# Editing an antibody against a YlxR domain protein

The surface covered by the antibody was rich in arginine. It ran across a helical stretch of the target, a YlxR domain-containing protein from Microbacteriaceae, and onto the neighbouring strands and loops.

The target sequence: MVPVRTCVACRERAARTELLRVVVHEDRLVVDDRAVLPGRGAWVHPTVHCLDRAVTRGFLLRALRVSGKPDISPLENRLKKLMDN

The starting antibody Fv: VH: EVQLVESGGGLVQPGGSLRLSCAASGFTFSNFYMNWVRQAPGKGLEWVGEISRKKYGATTHYAESVKGRFTISRDDSKNSLYLQMNSLKTEDTAVYYCARLDGVVTDSGWFEIKDSPWGQGTTVTVSS VL: DIVMTQTPLSLSVTPGQPASISCKSSQSFEDDNGNSYLNWVLQKPGQSPQRLIYEVSNRDSGVPDRFSGSGSGTDFTLKISRVEAEDVGVYYCMQESYKSTFGQGTKLEIK

A model of the two together, with the target as the first chain:
């Protein structure tokens, strides 16, 4: 049975295999593709719409309860890659 | 000082079209999602739609009541938000506000809950 | 769509007395970590709306501490500990998780 998670951007539930897990790791917001990194995770659709919304509107930072200024460049790089396809 | 100033309201017949503008100043407009909200006479507030950042495609979303008839756009070089309204109905009669409803992740990667400014509104009357 | 229902729709309060406004949603909009993006907005007579409370309980800058928000799940409350003349207007709850929706509004008047 595949766990179901809620996308922080659109609030739709999906199988976790259809979503990206984002965690704070070493002061960076990283995509945990294998869902193996420890800590609180947040889930988001791998689309420009959901990723941009989740980053820009602060949904990821708030869901992860971040108290500092993590490097968000890994997420921005994923956004740029999605845009360039 | 943050300002949002709507314009373009007026009287129009059912089936007609009208284009609203919102001039923004006092903040980095391109970093923010922008919204239109309306208020029919004597009624409550109704969200009309949003537009995302142009950098990532300026994606729009709409309330079901206006979907297919209204189009939101932005011109970041003019710090301006637009609402194109087509196939207008009498129930579209309202004061229309542009609004910045949330915060933003800054260029330094810090999320800030900003003030949520609303414009003064512009009145659209759809009547035969 | 998420329907936001406010009670009461009208409230007449003697100055200095408390006021309480309820907002109930048709379904929960909490994320998996329990966060609700529920705001309270005030529209004073003849003015544009202004946000008072964001994310259930956080006051915006310049909002007096007599305003407080609370709630979770589908049930949310705005309280004014001592109503003043400047507090008159229509209060709306709204959710902004996706495709924002507003409650019908609660008109606060001074008795």
């Amino acid at each position: 049975m595949v766990p179901v998670r809620t996308c922080v951007a659109c609030r739709e539930r999906a199988a976790r295999t259809e979503l990206l897990r984002v965690v704070v790791h070493e002061d960076r917001l990283v995509v945990d593709d294998r869902a193996v990194l420890p800590g609180r995770g947040a889930w988001v659709h791998p689309t420009v719409h959901c990723l941009d919304r989740a980053v820009t509107r602060g949904f990821l930072l708030r869901a992860l309860r971040v108290s500092g200024k993590p490097d968000i460049s890994p997420l921005e790089n994923r956004l740029k890659k999605l845009m360039d396809n | 000082e943050v300002q949002l100033v709507e314009s373009g309201g007026g009287l129009v017949q059912p089936g007609g079209s009208l284009r609203l503008s919102c001039a923004a100043s006092g903040f980095t407009f391109s970093n923010f999602y922008m919204n239109w909200v309306r208020q029919a006479p004597g009624k409550g507030l109704e969200w009309v739609g949003e537009i995302s950042r142009k950098k990532y495609g300026a994606t729009t979303h709409y309330a079901e009541s206006v979907k297919g008839r209204f189009t939101i756009s932005r011109d970041d070089s003019k710090n301006s938000l637009y609402l194109q309204m087509n196939s207008l109905k009498t129930e579209d009669t309202a004061v229309y506000y542009c609004a910045r409803l949330d915060g933003v992740v800054t260029d330094s990667g810090w999320f800030e809950i900003k003030d949520s400014p609303w414009g003064q509104g512009t009145t659209v009357t759809v009547s035969s | 769509d998420i329907v936001m229902t406010q009670t009461p729709l009208s409230l007449s309060v003697t100055p200095g007395q408390p006021a309480s406004i309820s907002c109930k949603s048709s379904q929960s909009f909490e994320d998996d970590n329990g966060n609700s993006y529920l705001n309270w907005v005030l529209q004073k007579p003849g003015q544009s709306p202004q946000r008072l409370i964001y994310e259930v309980s956080n006051r915006d800058s310049g909002v007096p501490d007599r305003f407080s928000g609370s709630g979770s799940g589908t049930d949310f409350t705005l309280k004014i500990s001592r109503v003043e003349a400047e507090d008159v207007g229509v209060y709306y709850c709204m959710q902004e998780s996706y495709k924002s929706t507003f409650g019908q509004g609660t008109k606060l008047e001074i008795k």

All structures and binding effects described here were computed, and none is an experimental observation. The prefixes H: and L: mark the antibody's heavy and light chains, and residues without a prefix belong to the target. Numbering runs sequentially along each chain.

## 1. L:S97K

We began in CDR-L3 with L:S97K, which was predicted to diminish binding. The serine had rested against Arg11. Lysine kept that contact and added a backbone hydrogen bond to Arg53, so the contacts alone did not explain the decline. A positive charge may have been unwelcome among these arginines.

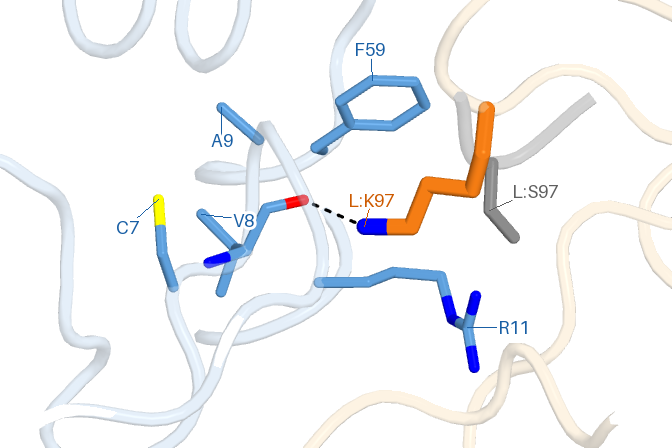
L:S97K near Arg11 and Phe59, with the old side chain in gray, the new one in orange and target residues in blue. Dashes in these pictures mark polar contacts in a single prediction; the text follows the consensus of the predictions, so the two can differ.

## 2. H:S108D

Predicted binding was essentially unchanged by H:S108D in CDR-H3, so the starting design stayed. Neither serine nor aspartate held a steady contact with the target, which suggested that the added negative charge had found no partner.

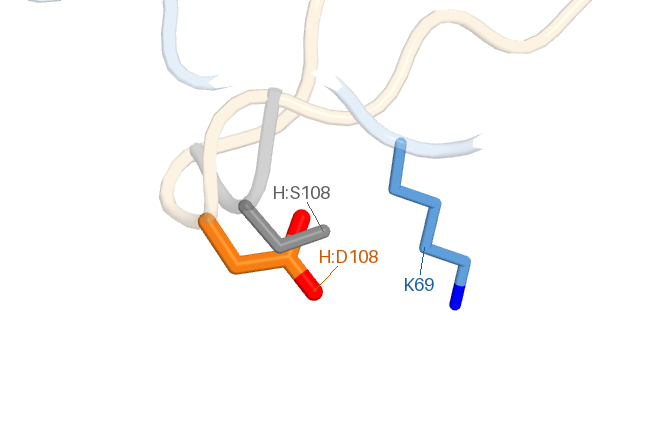
H:S108D, shown with Lys69.

## 3. H:Y33D, H:E50Y and H:V105L

Combining H:Y33D, H:E50Y and H:V105L, one in each heavy-chain CDR, gave a far poorer predicted binder. H:Tyr33 had lain against Arg53, Thr56 and Arg57, hydrogen bonding to Asp52 and the Arg53 backbone. H:Glu50 had formed salt bridges with Arg53 and Arg57, and H:Val105 had touched Thr56.

The variant could not be placed reliably on the target, so its contacts were unknown. Losing both the tyrosine's broad contact and the glutamate's charge was a plausible cause.

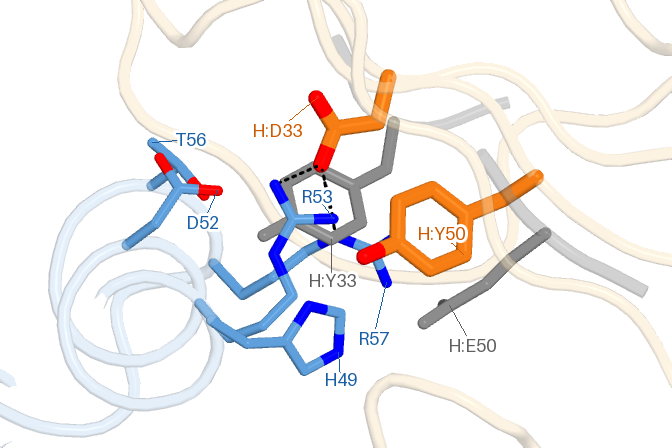
H:Y33D and H:E50Y, with Asp52, Arg53, Thr56 and Arg57.

## 4. H:V105L

Alone, H:V105L made little difference to predicted binding and was not kept. Leucine only grazed Thr56, where valine had packed, while H:Ile113 picked up Arg62. This pointed to the other two edits, or the combination, as the source of the previous large drop.

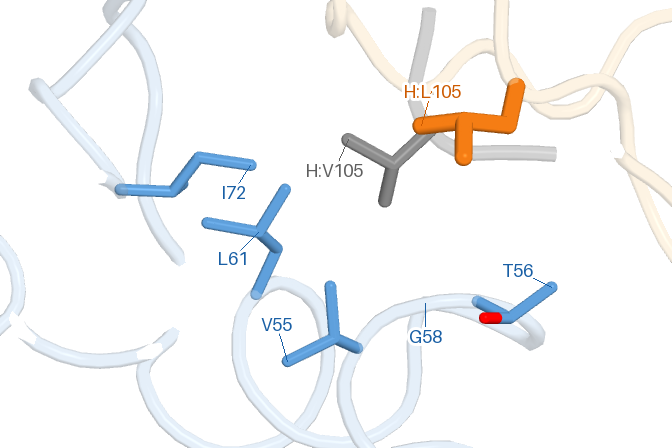
H:V105L among Val55, Thr56, Leu61 and Ile72.

## 5. H:N31Y, H:E50Y and H:D102Q

The variant carrying H:N31Y, H:E50Y and H:D102Q was a poorer predicted binder. H:Tyr31 lost the asparagine's faint contact with Thr56. H:Tyr50 packed against Arg53 and hydrogen bonded to it, and H:Gln102 made a backbone hydrogen bond to Arg57, but the salt bridges from both positions were gone. Neutral groups seemed weak substitutes for acids here, though no edit was isolated.

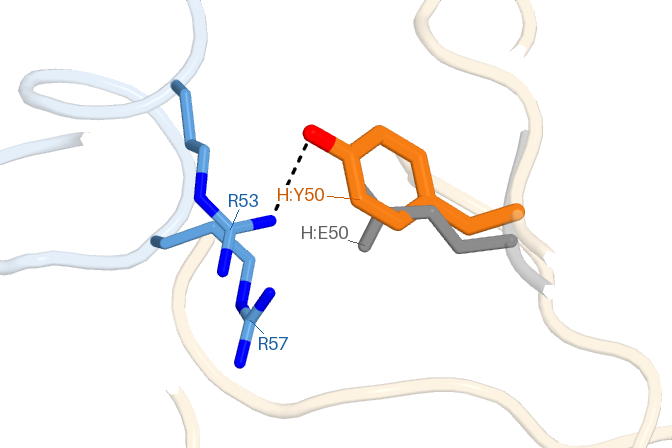
H:E50Y beside Arg53 and Arg57.

## 6. H:R53T, H:W110G and H:F111P

Together, H:R53T, H:W110G and H:F111P were predicted to diminish binding. In CDR-H2, threonine gave up the arginine's salt bridge to Asp52 and hydrogen bond to Thr56. In CDR-H3, glycine hardly reached Lys69, where tryptophan had rested, and proline kept Leu61 but lost the phenylalanine's contacts with Gly58 and Arg62. Any of these smaller side chains could have been responsible.

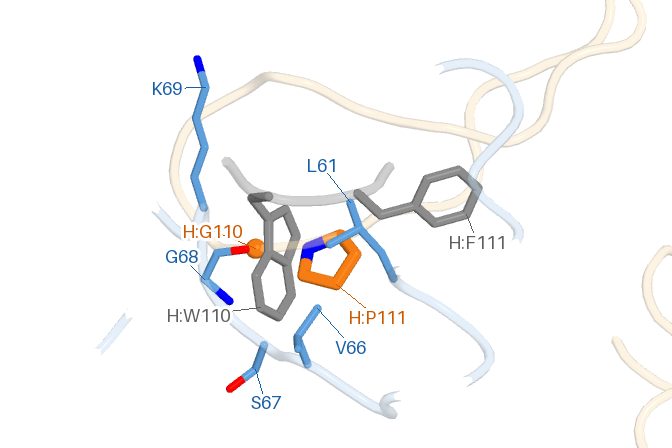
H:F111P and H:W110G near Leu61 and Lys69, with the old binder laid onto the new pose.

## 7. H:L101A

H:L101A, in CDR-H3, produced a better predicted binder, which became the best design so far. Leucine had made no lasting target contact, whereas alanine sat against Arg57. Nearby, H:Val104 gained a backbone-to-backbone hydrogen bond with Thr56 and H:Tyr33 packed against Asp52, although H:Asp102 and H:Val105 lost some packing. Removing bulk may have let the loop settle against the helix.

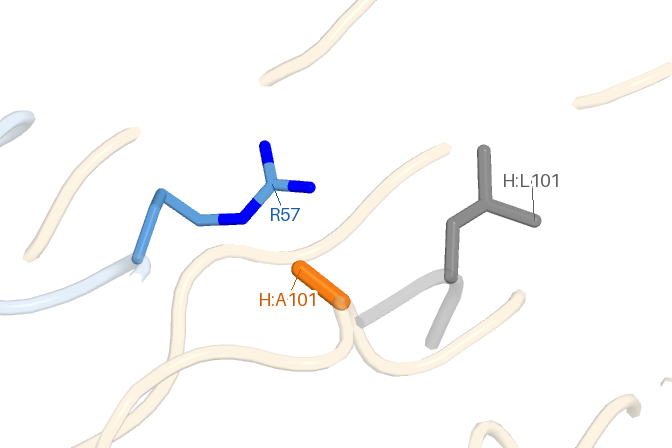
H:L101A next to Arg57.

## 8. L:N33S

In CDR-L1, L:N33S was predicted to boost binding and was carried forward. Serine preserved the hydrogen bonds to Arg40, the Ala63 backbone and Arg65. It lost the bond to the Gly41 backbone and packed against Ala63 instead of Arg40, while L:Asn35 gained packing with Arg62. The shorter polar side chain perhaps fitted this spot more comfortably.

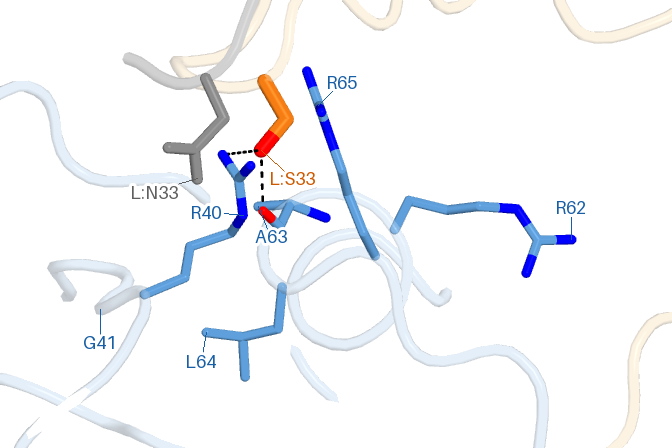
L:N33S with Arg40, Gly41, Ala63 and Arg65.

## 9. H:V105I, L:Y98S and L:S100N

H:V105I, L:Y98S and L:S100N jointly gave a better predicted binder, and all were kept. Valine by now touched Val55 and Thr56, and the larger isoleucine extended that patch to Ile72. In CDR-L3, L:Ser98 stayed against Cys10, trading the tyrosine's backbone hydrogen bond to Arg53 for one with the Cys10 backbone. L:Asn100 brushed Arg53, where serine had made no steady contact.

H:Phe111 also gained packing along Thr56, Arg57 and Gly58. A closer overall fit was a reasonable explanation, but no single edit could take the credit.

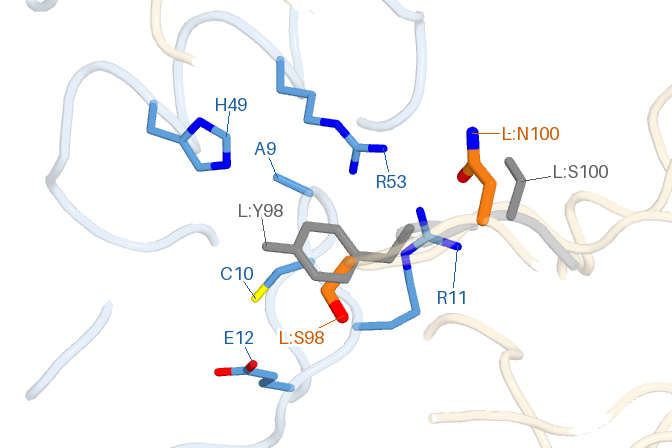
L:Y98S and L:S100N, with Cys10, Arg11 and Arg53.

## 10. H:W110V

With H:W110V, predicted binding held about level, and the tryptophan stayed. Valine leaned on Lys69 as the larger residue had, suggesting that this contact did not require an aromatic ring.

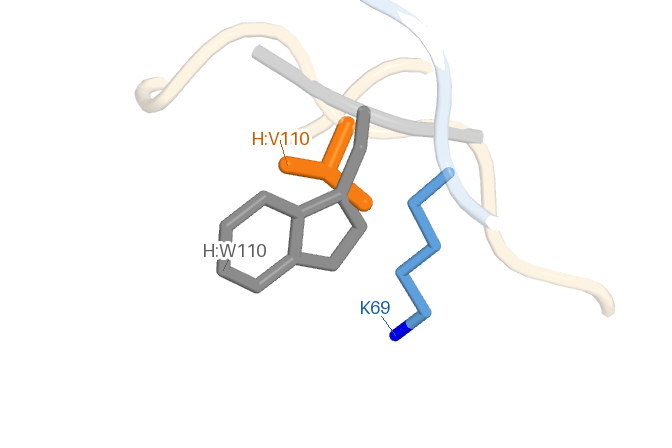
H:W110V beside Lys69.

## 11. L:E30Q

The CDR-L1 edit L:E30Q had no clear effect on predicted binding and was set aside. Glutamate and glutamine both merely skimmed Thr6 and Arg11, so this peripheral charge probably contributed little.

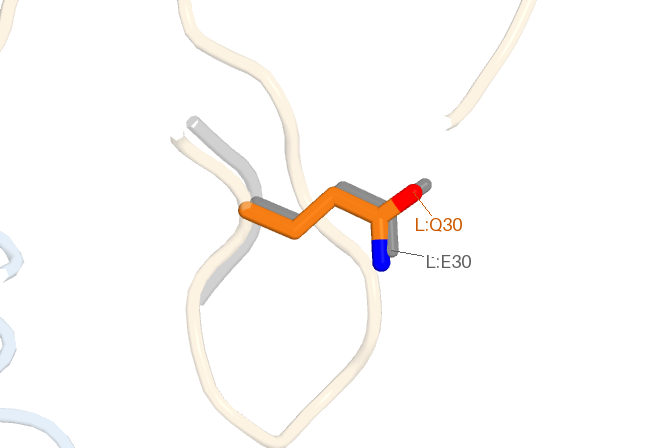
L:E30Q, with no target residue close enough to draw.

## 12. L:E96Y

L:E96Y, in CDR-L3, made a poorer predicted binder than the best design so far. Glutamate had provided a salt bridge to Arg57 and a backbone hydrogen bond to Arg11. Tyrosine instead lay against Arg57 and Phe59, with a backbone hydrogen bond to Arg53. H:Asp102 also lost its bridge to Arg57, although H:Glu50 gained one. The new packing apparently could not repay the disturbed charge pairing.

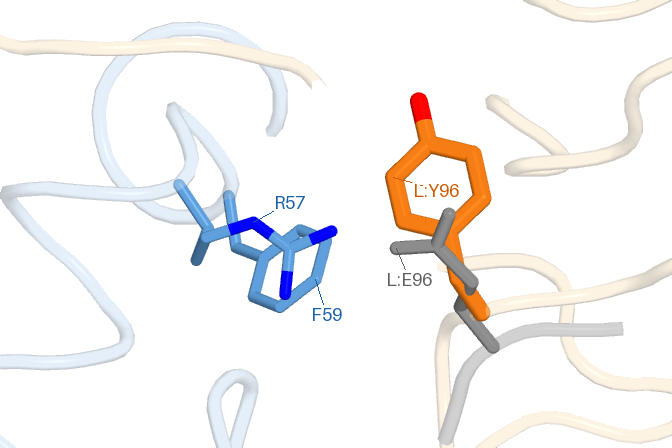
L:E96Y with Arg57 and Phe59.

## 13. L:E96Q

At the same position, L:E96Q was predicted to diminish binding too. Glutamine scarcely contacted Arg57, and the backbone bond between L:Ser98 and Cys10 disappeared. Because glutamine is about the size of glutamate, this variant strengthened the case that the charge mattered.

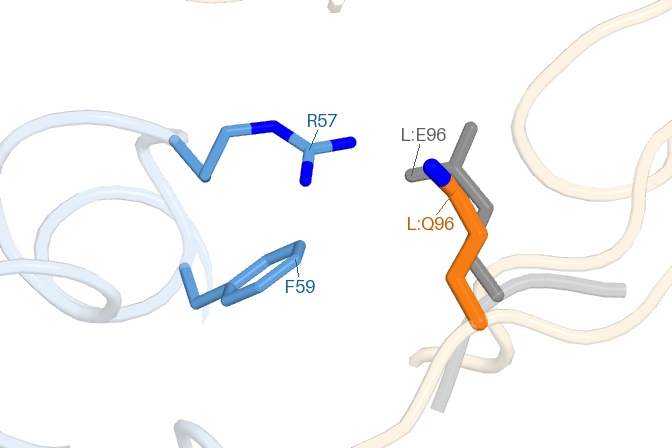
L:E96Q with Arg57 and Phe59.

## 14. H:A58S, H:I105L and L:S33N

H:A58S, H:I105L and the reversion L:S33N yielded a poorer predicted binder. Neither H:Ala58 nor its replacement in CDR-H2 steadily engaged the target. H:Leu105 retained Ile72 but let go of Val55 and Thr56. L:Asn33 regained the Gly41 bond while losing the Arg40 hydrogen bond and the Ala63 packing. The decline agreed with the earlier preference for serine there, though the leucine may also have contributed.

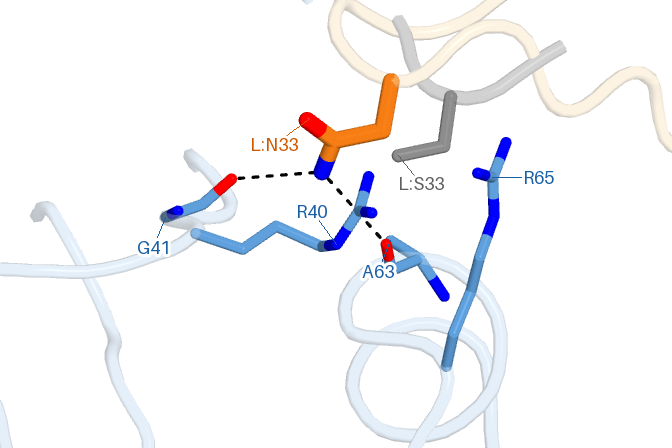
L:S33N among Arg40, Gly41, Ala63 and Arg65.

## 15. H:N31Y

Tried alone, H:N31Y in CDR-H1 left predicted binding much as it was and was not adopted. Tyrosine, like asparagine, made only glancing contact with Thr56. Although the background had changed, this suggested that the lost acids had mattered more in variant 5.

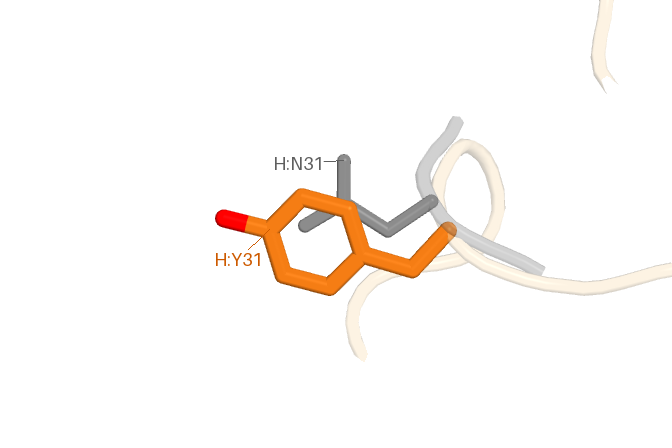
H:N31Y, with no target residue near enough to show.

## What this target wants from a binder

The best design overall was variant 9, a far better predicted binder than the start, with a confidently modelled interface. It carried H:L101A, H:V105I, L:N33S, L:Y98S and L:S100N.

Its sequence: VH: EVQLVESGGGLVQPGGSLRLSCAASGFTFSNFYMNWVRQAPGKGLEWVGEISRKKYGATTHYAESVKGRFTISRDDSKNSLYLQMNSLKTEDTAVYYCARADGVITDSGWFEIKDSPWGQGTTVTVSS VL: DIVMTQTPLSLSVTPGQPASISCKSSQSFEDDSGNSYLNWVLQKPGQSPQRLIYEVSNRDSGVPDRFSGSGSGTDFTLKISRVEAEDVGVYYCMQESSKNTFGQGTKLEIK

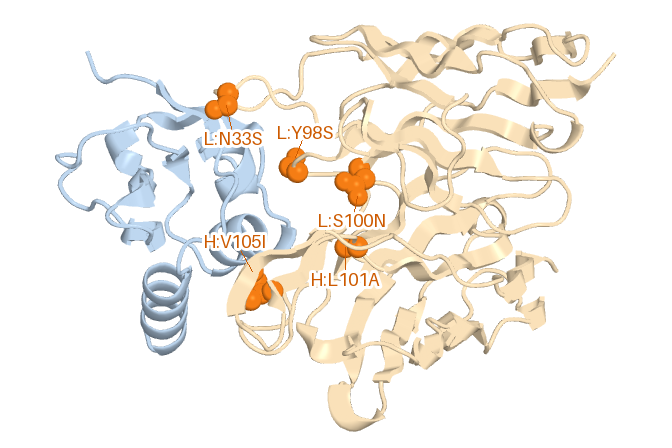
The whole final complex, with the target in pale blue, the binder in pale orange and side chains that differ from the start as orange spheres.

The predictions favored acids paired directly with target arginines: H:Glu50 with Arg53, and H:Asp102 and L:Glu96 with Arg57, the evidence being cleanest for L:Glu96. L:Asp32 and L:Glu55 made similar pairs but were never edited. Aromatic H:Tyr33 and H:Phe111 covered the helical surface, with H:Arg53 bridging to Asp52.

They also favored small residues, H:Ala101 beside Arg57 and polar L:Ser33 beside Ala63. As part of a combined change, they favored branched, hydrophobic H:Ile105 near Ile72 and L:Ser98 at Cys10.

The changes to avoid, by these predictions, were neutralizing the paired acids, replacing L:Ser97 with lysine, and removing several well-engaged side chains at once.